A minibinder against a Bdellovibrio HPt domain

A phenylalanine sits on a helical face of the target, an HPt domain-containing protein from Bdellovibrio bacteriovorus, in a site that also takes in the N-terminal loop and a pair of arginines. We follow a 91-residue minibinder against this site, making each mutant from the best design so far, the parent sequence. Every structure and every effect on binding is computed, and none is measured.

The target sequence: MAAMIVPVESKVKYLRRRDAELESLLGMIVGAELFELGKKVGHQVKGNAATFEFNDLTDLGKRLEAACLAEDGQAVQSAAQELKQKVTALLEQYS

The starting binder: QRLKEKSKDKIEKKIDELGTIARDAARRGDPEGITEVDYLFYNLIFEFDEEDGEDDEDDDEFWRRITRQAREVHRLKKRVERRQRRRRRSQ

The predicted pose of the binder on its target:
Amino acid sequence: MAAMIVPVESKVKYLRRRDAELESLLGMIVGAELFELGKKVGHQVKGNAATFEFNDLTDLGKRLEAACLAEDGQAVQSAAQELKQKVTALLEQYS
Amino acid sequence: QRLKEKSKDKIEKKIDELGTIARDAARRGDPEGITEVDYLFYNLIFEFDEEDGEDDEDDDEFWRRITRQAREVHRLKKRVERRQRRRRRSQ
Repeated sequence: MAAMIVPVESKVKYLRRRDAELESLLGMIVGAELFELGKKVGHQVKGNAATFEFNDLTDLGKRLEAACLAEDGQAVQSAAQELKQKVTALLEQYS
Repeated sequence: QRLKEKSKDKIEKKIDELGTIARDAARRGDPEGITEVDYLFYNLIFEFDEEDGEDDEDDDEFWRRITRQAREVHRLKKRVERRQRRRRRSQ
């Protein structure tokens, strides 16, 4: 039976944290601060999204981290926007 | 860095303790005890995620270990649920 592994409360808390971080990222000016925060967020999502049953976010976390390491502002915005859209859609499922 | 490594050791120790609690609850046939362990486990790693954000190459291996442990707790929970279903059918 495909019962949920992770408690819904835990999944929602995870998504809310990511949502707030991505909101902050998307409002930042391109520069060292953006790349540092985006690298952190991307690394975290890459590392632990699967633990919270959000396997579809892992590759976007990788993309965000890689874009920040490359200091590619357009790629950062693209990855962060796409990740934010998925996080927002997931949050709507639990509301 | 030494404080971060101490935090990882603390988290892994607590996760091992939660695993023991989950196994004990399973032996008692206590599904509520397993569900509580699930909440404690994920709340613990959620708090650790907030603290961890440094670009550390060893973090990938750490998170792989954590994910494996989460899956082990899940397998235990599924085992308990299957036993409960079988007991209900034979009663």

At the outset, binder helix 2 lays Y42 and I45 against that phenylalanine, target F52, while its D49 and E50 pair with target R17. Helix 3 adds D59, W63, T67 and H74, which run from target H43 across to I5 in the N-terminal loop.

The first mutant is D56→F, and as far as predicted binding goes, it is strongly detrimental. D56 lies in the loop between binder helices 2 and 3 and has no lasting contact with the target, yet with phenylalanine there the binder cannot be placed reliably. The contacts do not explain this; perhaps the loop needs a small polar residue.

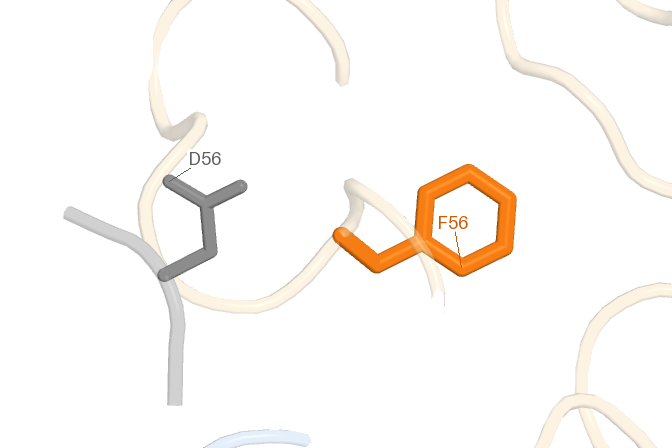
D56→F is overlaid on the earlier pose, old side chain gray and new orange, with no target residue (blue in close-ups) near enough to draw. Throughout, dashed lines are the polar contacts of just the one model drawn; the text counts only contacts that most of the models share.

Introduced into the parent sequence, D49→E/E81→M produces a large gain in predicted binding. On helix 2, E49 keeps the aspartate's salt bridges to target R17 and R18 and its hydrogen bonds to Q44 and N48, and now also rests against Q44. Binder F46 gains contact with target S10 and F52, although binder N43 loses its hydrogen bond to K13. Position 81, on helix 3, stays out of the interface, so the longer reach of E49 is the likelier cause, but the changes are not tested separately. Both are carried forward.

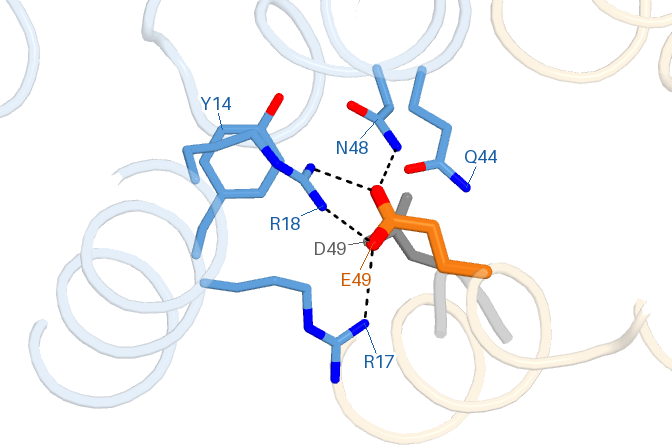
D49→E is shown with target Y14, R17, R18, Q44 and N48.

The I45→T mutant is expected to leave the binder much less able to bind. I45 lies against target F52, and with threonine no dependable binding mode emerges. A smaller side chain bearing a hydroxyl is presumably a poor cover for an aromatic ring.

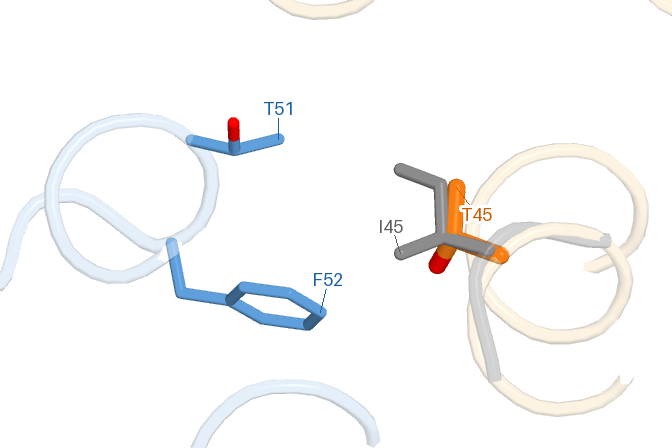
I45→T is shown beside target T51 and F52.

For modelled binding, D59→E is very harmful. The aspartate on helix 3 hydrogen-bonds to target H43, whereas the glutamate only grazes it. The charge is the same, so I suspect the extra methylene carries the carboxylate out of position.

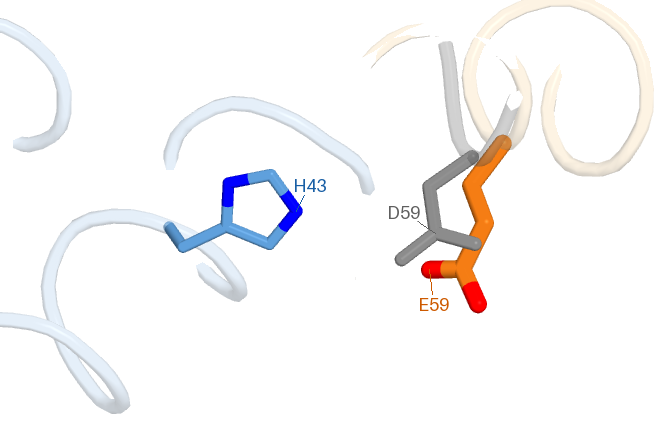
D59→E is shown next to target H43.

Putting Y42→V/E49→V into the parent sequence brings a large predicted loss. Binder Y42 spans target V6, P7, S10, T51 and F52 and hydrogen-bonds to the T51 backbone, while E49 holds both arginines. Valine offers neither the reach nor the polar groups, and the complex becomes uncertain. We cannot divide the blame between the two.

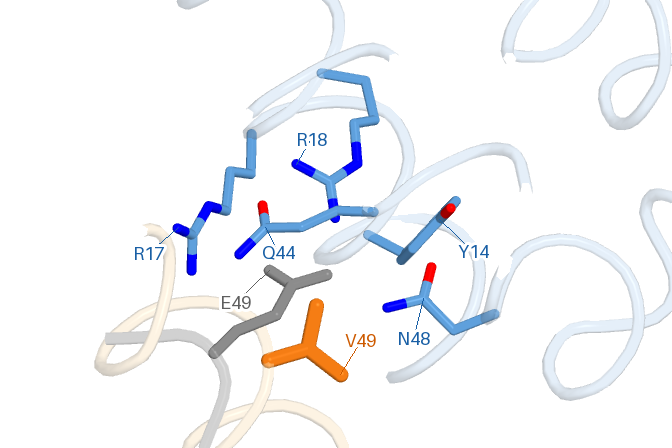
E49→V is shown among target Y14, R17, R18, Q44 and N48.

The N43→D/H74→L mutant is predicted to bind less well. On helix 2, D43 turns a glancing contact with target K13 into a salt bridge. On helix 3, L74 keeps target I5 but lets go of V6, and binder F46 also slips from target S10. Either change could be responsible, and a new salt bridge evidently does not guarantee a better design.

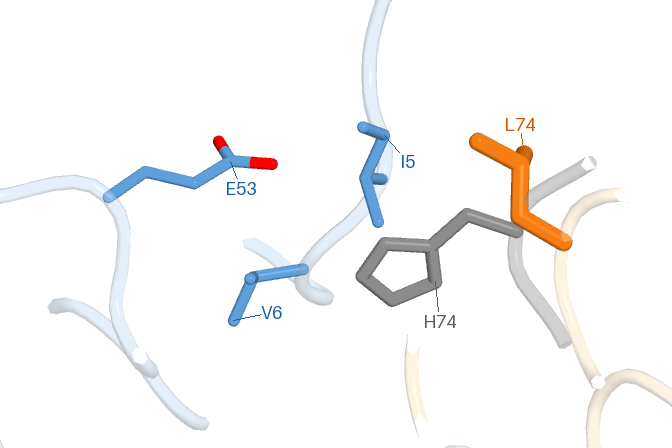
H74→L is shown with target I5, V6 and E53.

In terms of computed binding, F46→D/W63→R is severely detrimental. Binder F46 nestles among target S10, K13, Y14, R17 and F52, and W63 lies over G47 and N48. With both rings replaced by charged groups, the binder has no convincing placement, probably because so much nonpolar packing goes at once.

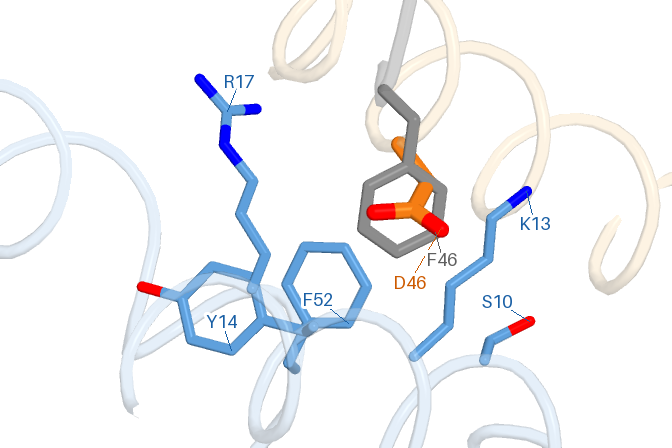
F46→D is shown amid target S10, K13, Y14, R17 and F52.

In the parent sequence, I45→L causes a large drop in predicted binding. Leucine loses target F52 and merely brushes T51, and binder F46 loses target S10. Taken with the threonine result, this suggests that position 45 needs both the nonpolar bulk and the particular branching of isoleucine.

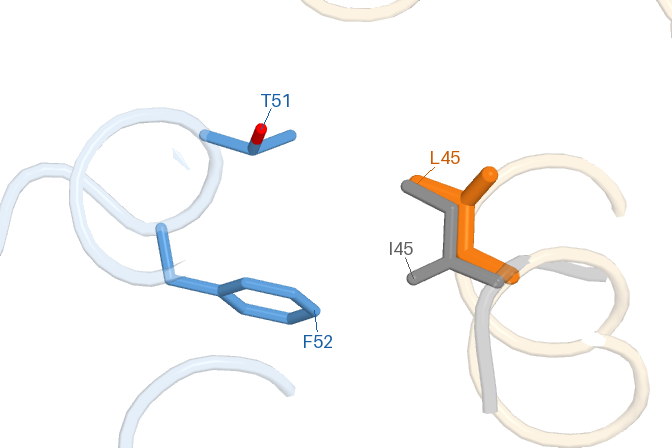
I45→L is shown beside target T51 and F52.

The D38→M mutant is expected to leave the binder better able to bind. Both side chains sit on helix 2 against target P7, but methionine is plausibly a better partner for the nonpolar proline ring than a carboxylate. Binder R71 and H74 also pick up target M4, while the backbone hydrogen bond between binder E49 and target Q44 goes. M38 joins E49 and M81 in the parent sequence.

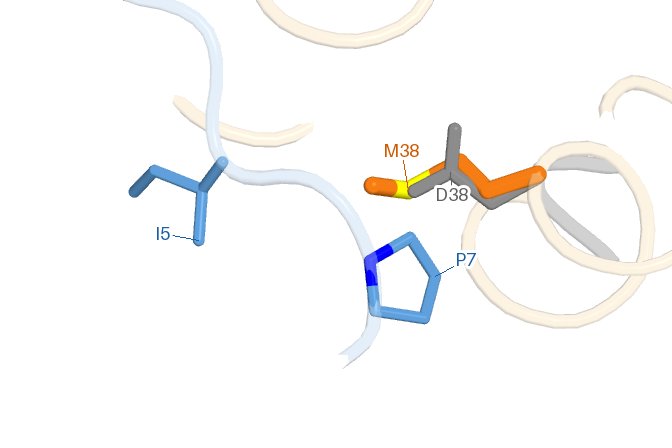
D38→M is shown with target I5 and P7.

As far as predicted binding goes, W63→F/A70→L is strongly unfavorable. Both positions are on helix 3, where F63 still covers target G47 and N48 and L70 only skims M4 and T51. Binder Y42 loses its hydrogen bond to the target T51 backbone, but this mutant alone cannot tell us which change does the damage.

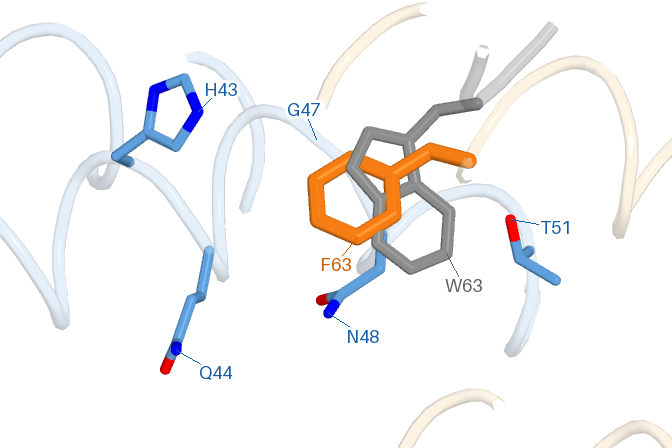
W63→F is shown with target H43, Q44, G47, N48 and T51.

Introducing D59→E/H74→N produces a large loss in modelled binding. E59 no longer holds target H43, and N74 keeps its packing against I5 but gives up M4 and the hydrogen bond to the I5 backbone. Binder F46 also leaves target F52. Since D59→E was costly alone, it may account for much of this.

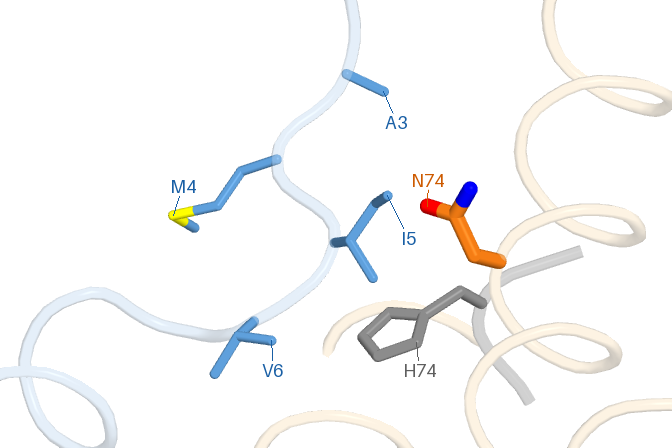
H74→N is shown along target A3, M4, I5 and V6.

W63→F by itself is predicted to leave the binder far less able to bind. The smaller ring still meets target G47 and N48, and binder N43 regains its hydrogen bond to K13, but the bond from Y42 to target T51 goes again. A glycine leaves an open patch on a helix, and the broad indole probably fills that patch better than a phenyl ring can.

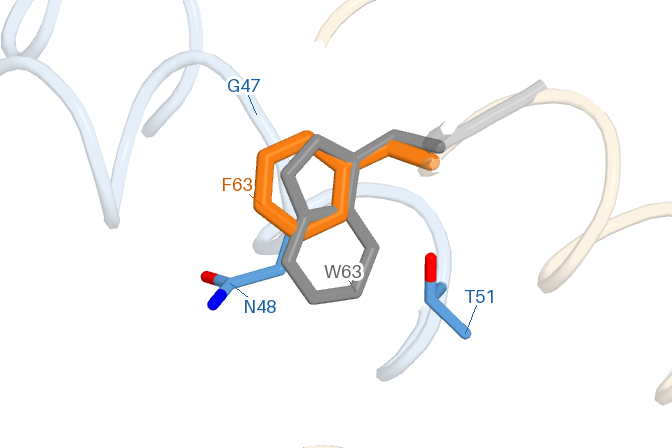
W63→F is shown over target G47, N48 and T51.

For computed binding, H74→N alone is detrimental, though less so than with D59→E. Here asparagine retains the histidine's contacts with target M4 and I5, including the hydrogen bond, so the contacts offer no clear explanation. The imidazole may simply fit the loop more closely.

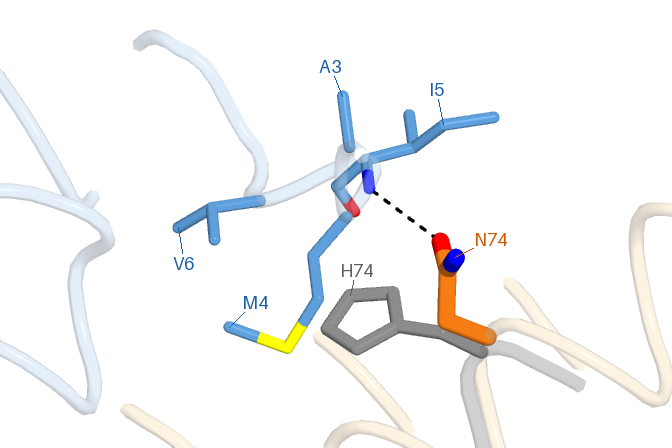
H74→N is shown beside the target stretch from A3 to V6.

Added to the parent sequence, W63→F/K77→L gives a large predicted loss. Position 77, on helix 3, makes no stable target contact either way, and F63 stays on target G47 and N48. Binder E50 and R71 lose their packing against target R17 and M4, respectively. The Y42 hydrogen bond survives this time, so its loss is unlikely to be the whole trouble with F63.

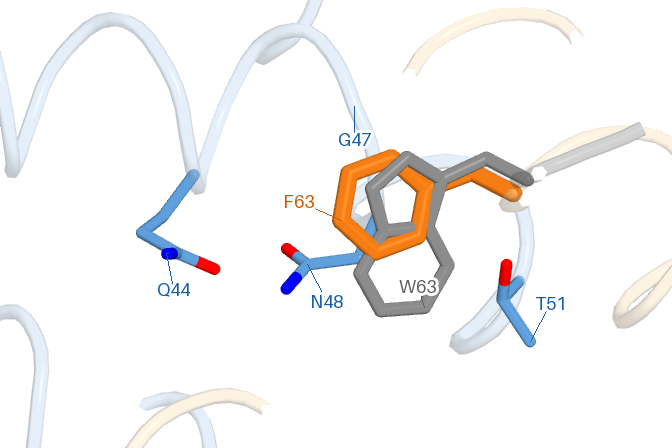
W63→F is shown with target Q44, G47, N48 and T51.

The T35→V/W63→F mutant is expected to bind much more weakly. Position 35, on helix 2, remains outside the interface, while F63 keeps the same partners and binder Y42 loses its bond to target T51. The missing tryptophan is probably enough to explain the result.

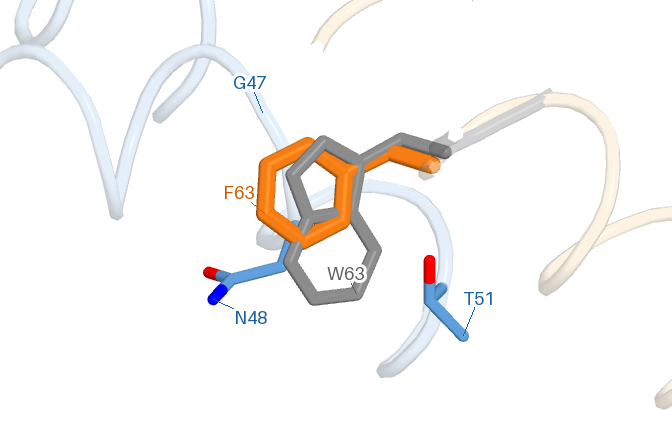
W63→F is shown against target G47, N48 and T51.

Where predicted binding is concerned, I66→F/H74→M is highly detrimental. On helix 3, F66 hardly reaches target T51, just like the isoleucine, and M74 lies against M4 and I5 without the hydrogen bond to the I5 backbone. Binder W63 shifts from target G47 to T51, and Y42 loses its bond to T51. The larger ring may crowd its neighbors, though neither change is isolated.

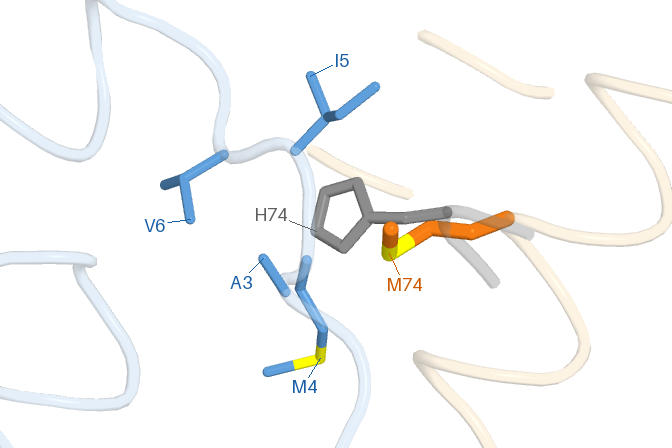
H74→M is shown with target A3, M4, I5 and V6.

The best design overall carries D38→M/D49→E/E81→M. Its interface is modelled with confidence, and it is predicted to bind far better than the starting binder.

Its sequence: QRLKEKSKDKIEKKIDELGTIARDAARRGDPEGITEVMYLFYNLIFEFEEEDGEDDEDDDEFWRRITRQAREVHRLKKRVMRRQRRRRRSQ

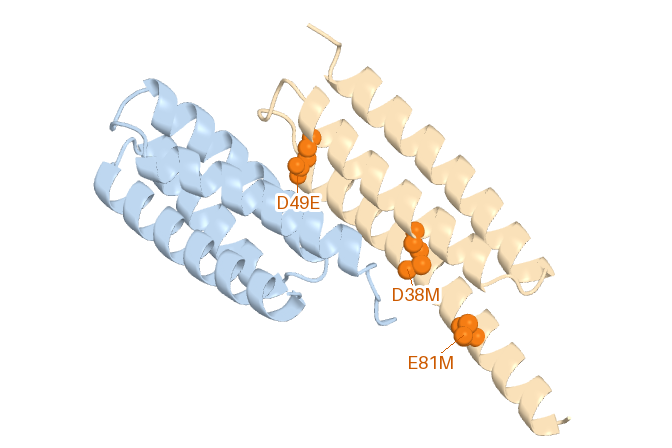
The whole complex is shown with the target pale blue, the binder pale orange and the side chains that differ from the start as orange spheres.

For this target, the predictions favor a closely fitted nonpolar center with acids at its edge. On binder helix 2, that means aromatic Y42 and F46 and an isoleucine at 45 around target F52, methionine rather than aspartate at 38 against P7, and acids at 49 and 50 facing the arginines, with glutamate probably the better length at 49. On helix 3, they favor a short aspartate at 59 for target H43, tryptophan at 63 over G47 and N48, and histidine at 74 along M4 and I5. M81 has no evident role at the interface. They disfavor shrinking or charging the aromatic positions and putting phenylalanine at loop position 56. Even conservative swaps at 45, 59 and 63 carry a large predicted cost, so side-chain shape needs as much care here as chemical class.